The target is caspase-3 from Sauria, possibly just one domain of it: MAHQIKSRAVIIVNYEFHGSQLRPRPGARREADRLFRALANCNYAVQLHFDLTAEEIKNVYEEERHADHGDYFVSILSSHGEEGIIYDCNGEMVELASIFQALSSDSCPNLAGKPKIFFVQACRGHNIDHGVQLQTDSGDPQMDCFSHYLSIPEDTAVMFASSPGYAAFINRWESMFLKALLDLLEGEERHLELSRLMTRISRQVAFHAEARGQHRGGKEMPCFVSKMLQEAYPFSSQRRAVR

The starting design is a 73-residue minibinder: GEVSIDVDLSKNDADKLFELADEVLDEIEKKNGRPPFIEMPLRIDDDSLVFILIFIDKDGKTYRVRLRLDRDR

Structure prediction before any mutation:
Amino acid sequence: MAHQIKSRAVIIVNYEFHGSQLRPRPGARREADRLFRALANCNYAVQLHFDLTAEEIKNVYEEERHADHGDYFVSILSSHGEEGIIYDCNGEMVELASIFQALSSDSCPNLAGKPKIFFVQACRGHNIDHGVQLQTDSGDPQMDCFSHYLSIPEDTAVMFASSPGYAAFINRWESMFLKALLDLLEGEERHLELSRLMTRISRQVAFHAEARGQHRGGKEMPCFVSKMLQEAYPFSSQRRAVR
Amino acid sequence: GEVSIDVDLSKNDADKLFELADEVLDEIEKKNGRPPFIEMPLRIDDDSLVFILIFIDKDGKTYRVRLRLDRDR
């Protein structure tokens, strides 16, 4: 009699930032609680962490290297950040590439050949003057950053809250990126293949901003990077709910 | 080879843009297996959205597909 091992999810949300120049992220706590419930409802064994140091973040993923894993691994990282990094609770930098590599097939036999899916909300903690870095030139930020993103491991996919060269901004309401993810996880379309899930998130971010009459030219939009070797249905309950 | 597809769509046709993006991905996989790729919607202004797909084939050649939505209809 075989017992199916649940897929594992790790949610890390840094939101207080006491003792640093970074602004607190109000509402991120409630957002994290909703993400926890949504992933648990998708039959994930979920761990939720708040306000971690760089060392604690690295230790969380080190512990995952030794855990028994189901078919998928999902992680949500929500903090202040910049291109390629997130800030820890004290404002120290953590390289995202180090996190992705820690769970790679070369570094983590327990996840070898299994899809590893990351959602990264990294937003600047300073007030950003309008438009300075938002206009595009003929150099196209996506092409300039393409080789950078292809350094993620195989069987890994990452959705970033903002396209290369842009930073996600905190507005007074909530993160549009993680709200779109929540709406997807709580909705009828969560059963879709990963790439289709990502186009749905991108669509909702695009039209949520329009519906509010935003005045932003060159608005931040999500970026999806995939080195997946197989189809992934990370939020389907088909193995349990279907025959 | 770089591929560019420009489609002028109303707001009500936005689902068709993302459906077309999915169809383009399916065609790429059919011809190339599952190559590494990046998917980026870029908002040009309040009236224009561009969906960018960049992938690299097994020979290291980079391809770019661009789908464009203009609301100004």

The site combines a strand edge with a neighbouring helix. The binder's second strand pairs with the target's strand, making backbone hydrogen bonds from binder F37 and E39 to target S226 and F224. Its first helix lies along the arginine-rich target helix that carries R196, R200 and R203, while its sheet covers target Q142, M143 and F146.

Nothing here is measured in a lab: the structures and the effect of every change are computed predictions. Each mutant is compared with the parent sequence, meaning the best design up to that point.

The first mutant is D22E, in the binder's first helix, where the aspartate forms salt bridges with target R196 and R200 and a hydrogen bond with T199. The replacement is expected to enhance affinity, and it joins the parent sequence. In this model the glutamate keeps the R200 bridge and rests against R196 and T199. Its extra methylene probably improves packing while preserving a charge that suits the arginines.

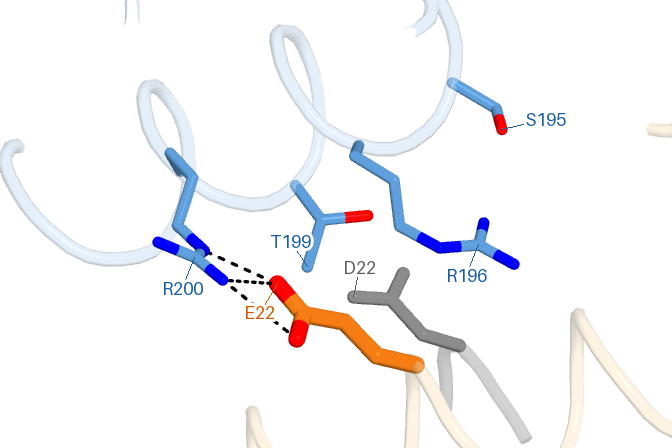
D22E beside target R196, T199 and R200, with the old side chain in gray, the new one in orange and target residues in blue. In every panel, a dashed line is a polar contact in that particular model; some don't hold up in repeat predictions, and the text doesn't count them.

I38V trims a second-strand side chain that sits against target F146, C223 and V225. Predicted affinity stays about the same, so the parent keeps isoleucine. Valine loses C223 but still reaches F146 and V225, which may be all this hydrophobic patch needs.

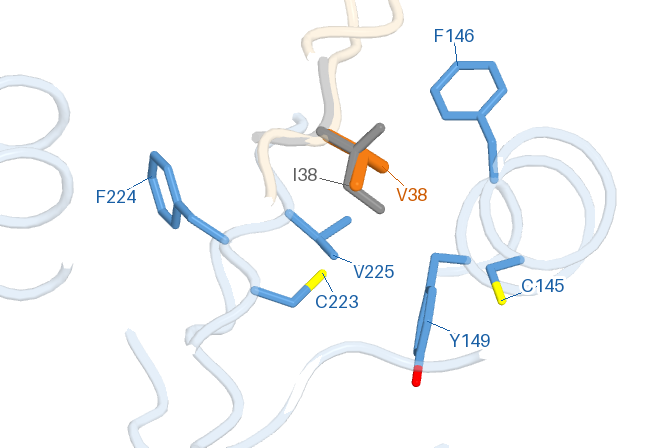
I38V with target F146, C223 and V225.

The binder's loop residue R34 forms a salt bridge with target E193, hydrogen-bonds to the Q230 backbone and lies along L229 to E231. R34L is expected to leave affinity essentially unchanged and is not kept. Leucine gives up the polar bonds but still touches L229 and Q230, suggesting that those bonds add little net benefit.

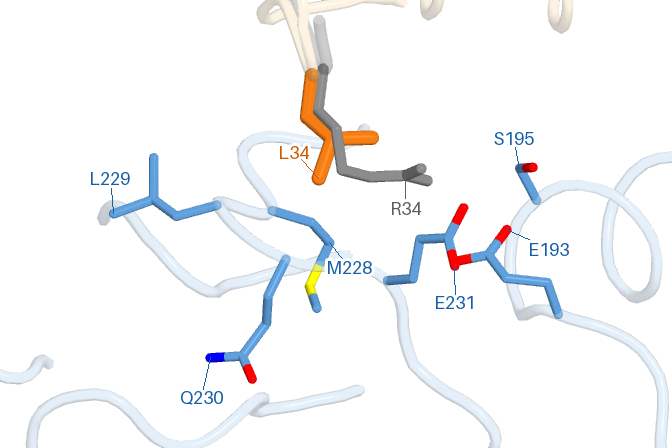
R34L near target E193, L229, Q230 and E231.

R34I puts a branched side chain in place of the same arginine, with its links to target E193 and Q230. No real change in affinity is predicted, and arginine stays. Isoleucine meets target M228, Q230 and E231, while binder E29 comes near the like-charged E231 and binder L42 loses target Y166. The loop position appears tolerant of quite different chemistry.

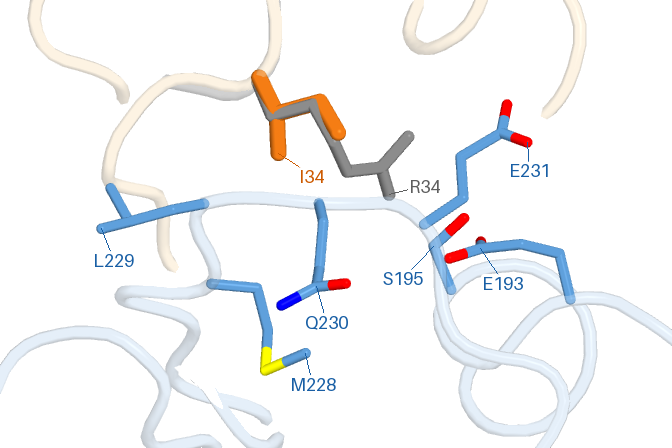
R34I near target M228, Q230 and E231.

On the binder's third strand, L49V shortens a residue that only grazes target A206 and M221. This is expected to reduce affinity, so it is dropped. Valine makes no consistent contact with the target. Such faint contacts hardly explain the loss, though leucine might also support the binder's own fold.

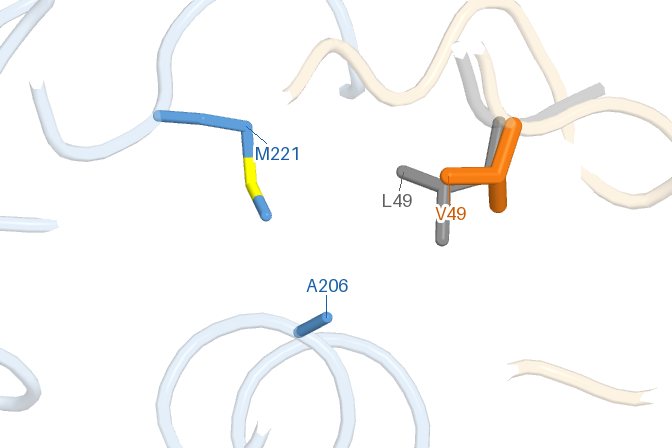
L49V with target A206 and M221.

One mutant combines E22T, E39D and L42I. In the parent, binder E22 pairs with target R200, E39 hydrogen-bonds to target T199 and the F224 backbone, and L42 touches target Q142 and Y166. The set is expected to reduce affinity sharply and is discarded. The binder can no longer be placed reliably, so new contacts cannot be read. Lost charge at 22 or lost reach at 39 could contribute, but no single replacement can be blamed.

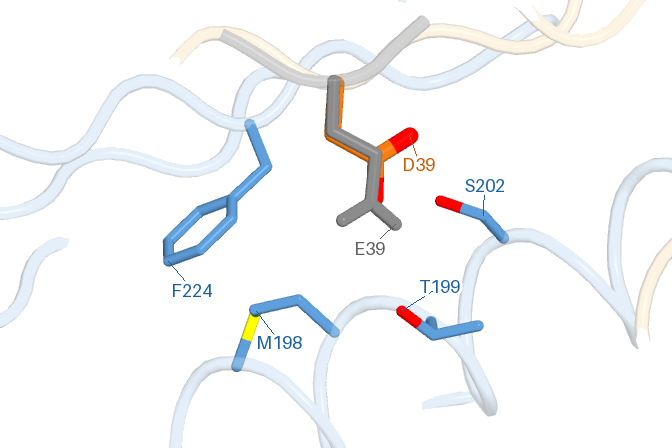
E39D with target M198, T199, S202 and F224.

L42W puts a large aromatic ring on the second strand, where leucine contacts target Q142 and Y166. Predicted affinity falls, and the parent is retained. Tryptophan keeps Y166 but loses Q142, and binder I38 trades target C223 for Y149. The bulk may nudge the strand out of its preferred fit.

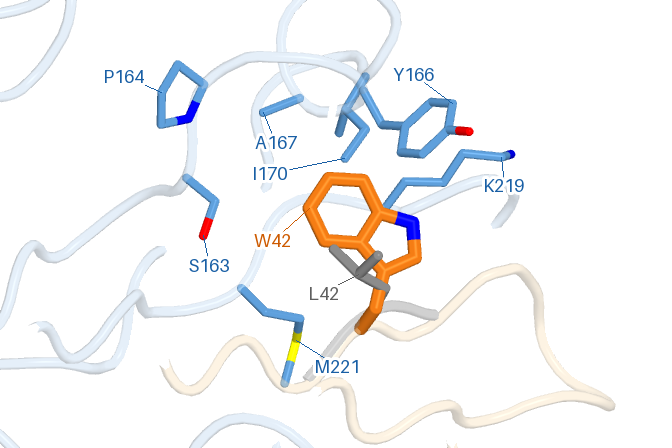
L42W among target P164, Y166, K219 and M221.

R64K, on the fourth strand, replaces the arginine that pairs with target D140. Affinity is expected to hold about level, and the change is not adopted. Lysine keeps the salt bridge, hydrogen-bonds to target Q142 and touches M143, while binder L42 loses target Y166. Either positive side chain seems to serve.

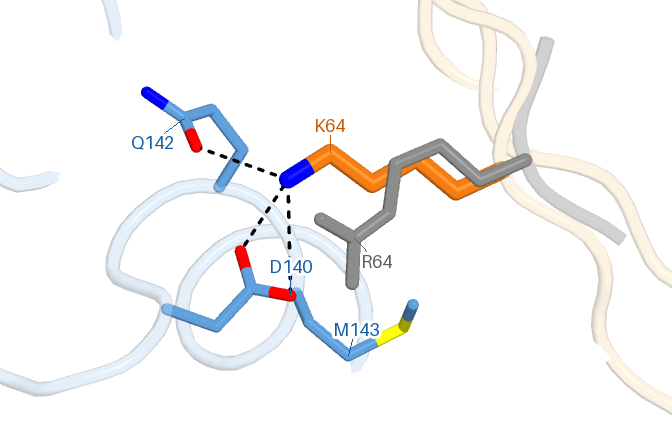
R64K with target D140, Q142 and M143.

E39R reverses a charge on the binder's pairing strand, where glutamate hydrogen-bonds to target T199 and lies against F224. A large reduction in affinity is expected, so glutamate stays. Arginine keeps those contacts and even adds a hydrogen bond to the backbone of target S195. Its neighbours rearrange, however: binder I38, M40 and P41 lose target C223, Q142 and P222, respectively, as other contacts form. A long positive side chain may be ill suited to a spot beside an already positive helix.

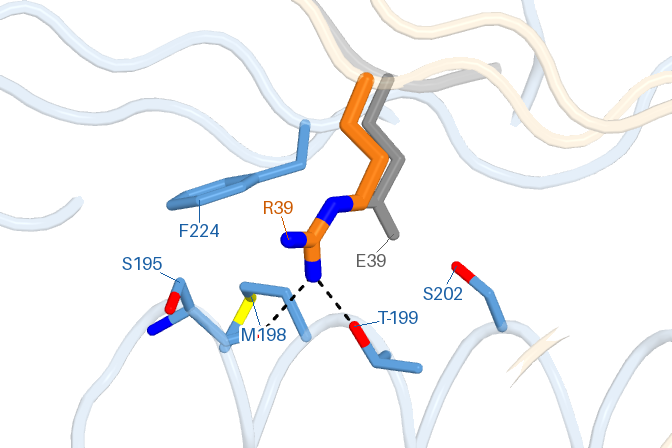
E39R beside target S195, T199 and F224.

I38L reshapes the binder side chain facing target F146, C223 and V225. The predicted effect on affinity is negligible, and the parent stands. Leucine holds those partners and adds C145. Together with the valine result, this suggests that the patch accepts several aliphatic shapes.

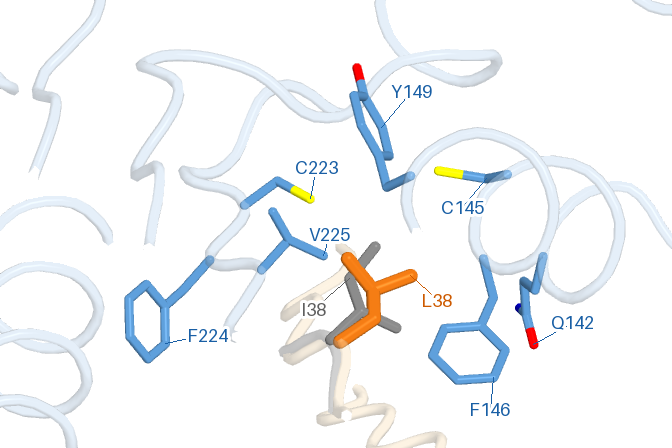
I38L with target C145, F146, C223 and V225.

V3T alters a residue on the binder's first strand that has no lasting contact with the target. It is expected to make little difference to affinity and is left behind. Threonine also stays clear of the interface, and its similar shape probably suits the strand.

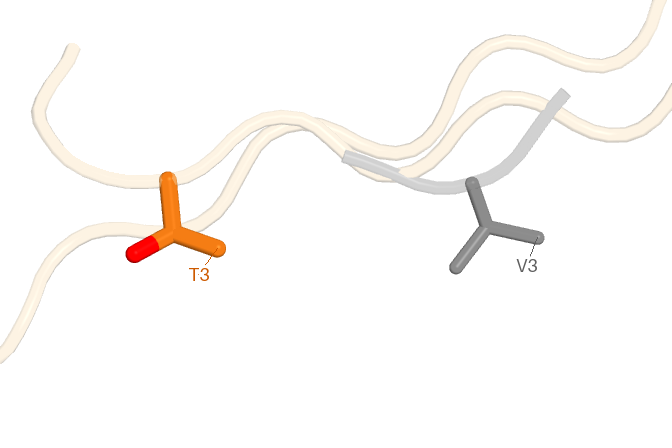
V3T, with the old binder laid onto the new pose and no target residue close enough to draw.

In the binder's first helix, A14I enlarges an alanine that just brushes target E210. Affinity is expected to be enhanced, and this mutant becomes the parent sequence. Isoleucine settles against target A206, although binder P41 loses target S202 and P222. The larger hydrophobic group probably fills space between the two helices.

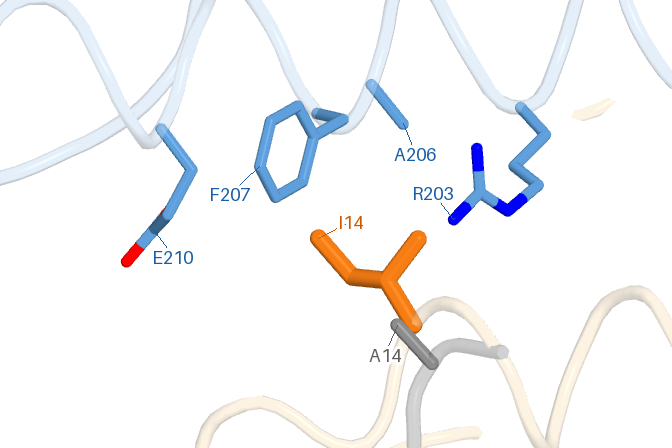
A14I facing target R203, A206, F207 and E210.

F37Y adds a hydroxyl to a second-strand residue that rests on target F224 and S226 and pairs with the S226 backbone. Expected affinity barely moves, so phenylalanine remains. Tyrosine makes the same contacts, with small packing changes at binder E39 and P41. The hydroxyl apparently finds nothing useful to do.

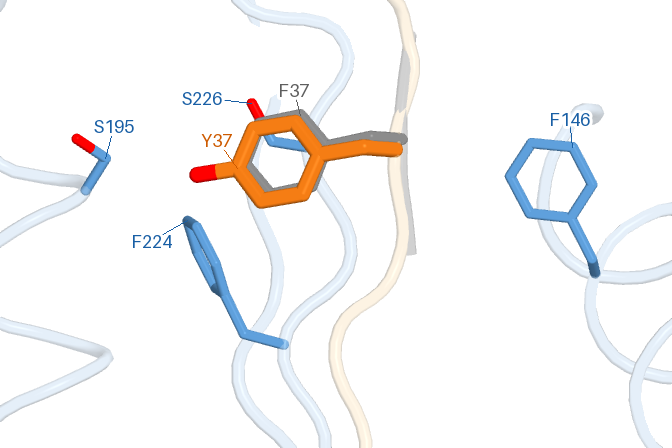
F37Y with target F146, F224 and S226.

F18Q, R34K and M40N come together. Binder F18 lies across target T199, S202, R203 and A206, R34 engages target E193 and Q230, and M40 touches target Q142 and C223. The combination is expected to reduce affinity greatly and is rejected. No dependable arrangement of the complex emerges. Making two hydrophobic interface residues polar is a plausible cause, though their effects cannot be separated from each other or from R34K.

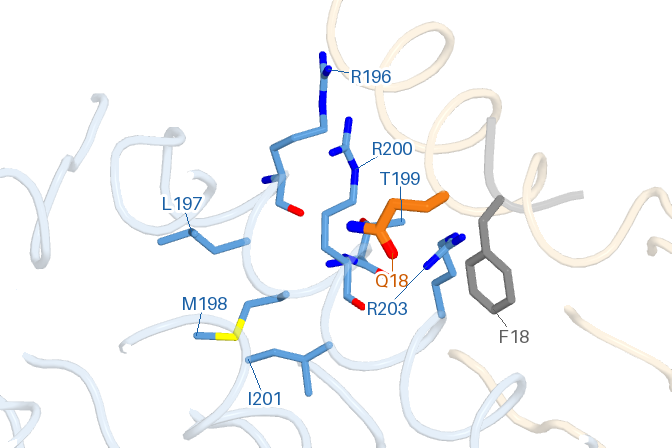
F18Q near target T199, R200 and R203, with the mutant laid onto the earlier design's pose.

Another mutant carries E22S, D45N and R64S. In the current parent, binder E22 bridges to target R196 and R200, D45 skims target K219, and R64 bonds to target D140 and Q142. Predicted affinity drops steeply, and none of these is kept. S22 merely touches R196, N45 and S64 have no stable partners, and binder I14 slips off target A206. Losing salt bridges on both sides of the site is the likely cost, but the share of each replacement is unknown.

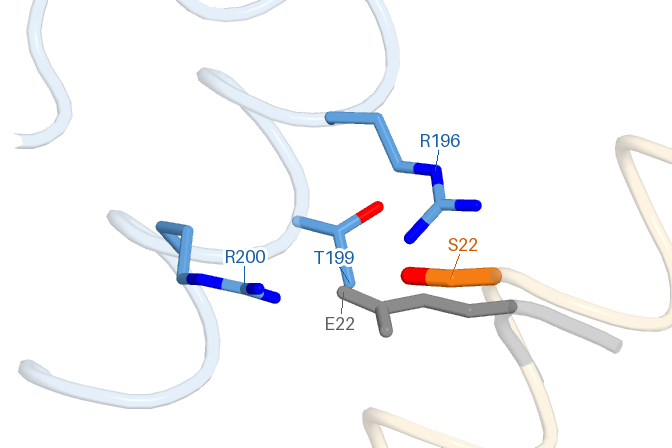
E22S with target R196, T199 and R200.

L25Q, P36V and I52K change the binder's first helix, second strand and third strand. L25 lightly touches target T199, P36 sits at the fringe of target F146, L150, S226 and K227, and I52 rests on target Q142. Together they are expected to enhance affinity, and all three enter the parent sequence. Q25 remains a marginal contact, V36 meets target L229, and K52 lies against target M143.

The pose also shifts, and the strand pairing slides by one residue. Binder I38 takes over the backbone bond to target S226 from F37, and M40 takes over the bond to target F224 from E39. Binder L42 and I44 extend the pairing to target P222 and E220. Valine favors strands far more than proline does, so P36V may enable this, but it was not tested alone.

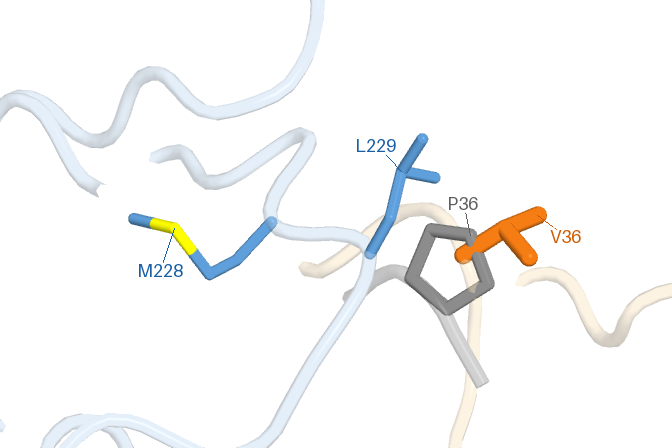
P36V near target M228 and L229, with the old binder laid onto the new pose.

E29K, D45S and D46E alter the binder's rim. Helix residue E29 grazes target S195, strand residue D45 grazes target K219, and loop residue D46 just reaches target Q214 and H215. This mutant is expected to reduce affinity and is set aside. K29 gains a salt bridge with target E193 and a hydrogen bond to S195, while S45 and E46 only brush target H215. Among other packing changes, binder F37 loses target K227 and binder E39 loses target C223. Disturbing the strand may outweigh the new bonds, though the contacts do not settle this.

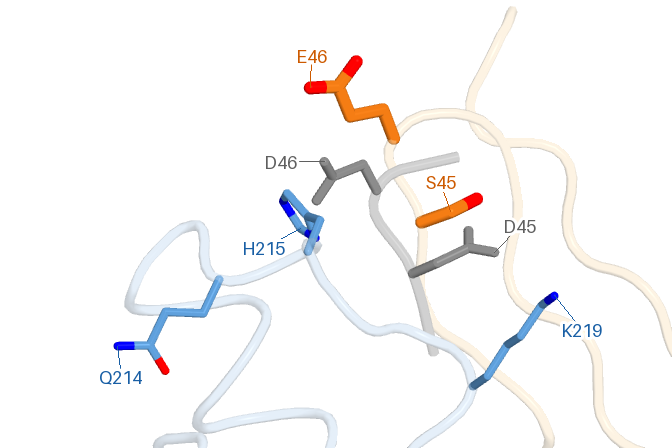
D46E and D45S near target Q214, H215 and K219.

The best design overall carries A14I, D22E, L25Q, P36V and I52K. Its interface is modelled with confidence, and its expected affinity is far above that of the starting design.

Its sequence is: GEVSIDVDLSKNDIDKLFELAEEVQDEIEKKNGRPVFIEMPLRIDDDSLVFKLIFIDKDGKTYRVRLRLDRDR

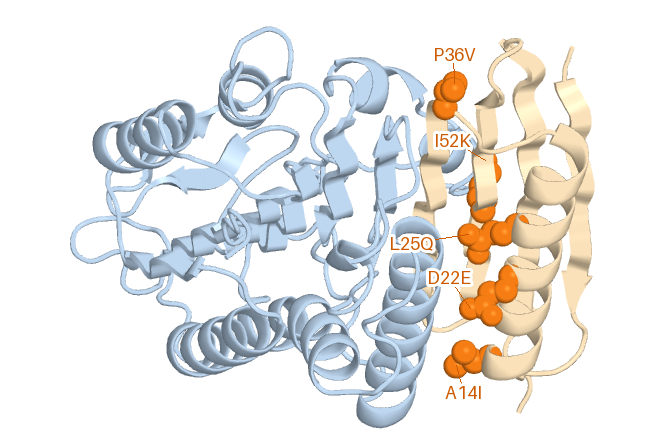
The whole final complex, with the target in pale blue, the binder in pale orange and side chains that differ from the start as orange spheres.

The predictions favor a binder that extends the target's sheet and covers the helix beside it. Binder I38, M40, L42 and I44 carry the backbone pairing and supply hydrophobic side chains, with strand-friendly V36 leading in. Against the target helix, the favored design uses sizeable hydrophobic residues at 14, 18, 49 and 51, plus acids at 22 and 26 for the target's arginines, with glutamate preferred to aspartate at 22. Binder F37 and I54 cover target F146, and binder K52 rests on target M143.

Binder positions 3, 34, 37, 38 and 64 tolerate the single replacements tried, whereas the predictions argue against arginine at 39, tryptophan at 42 and valine at 49. All of those tests precede the strand shift, so they may not transfer to the final pose. The predictions also disfavor removing several salt bridges or hydrophobic contacts at once, and they suggest that a new polar bond at the rim does not guarantee a gain.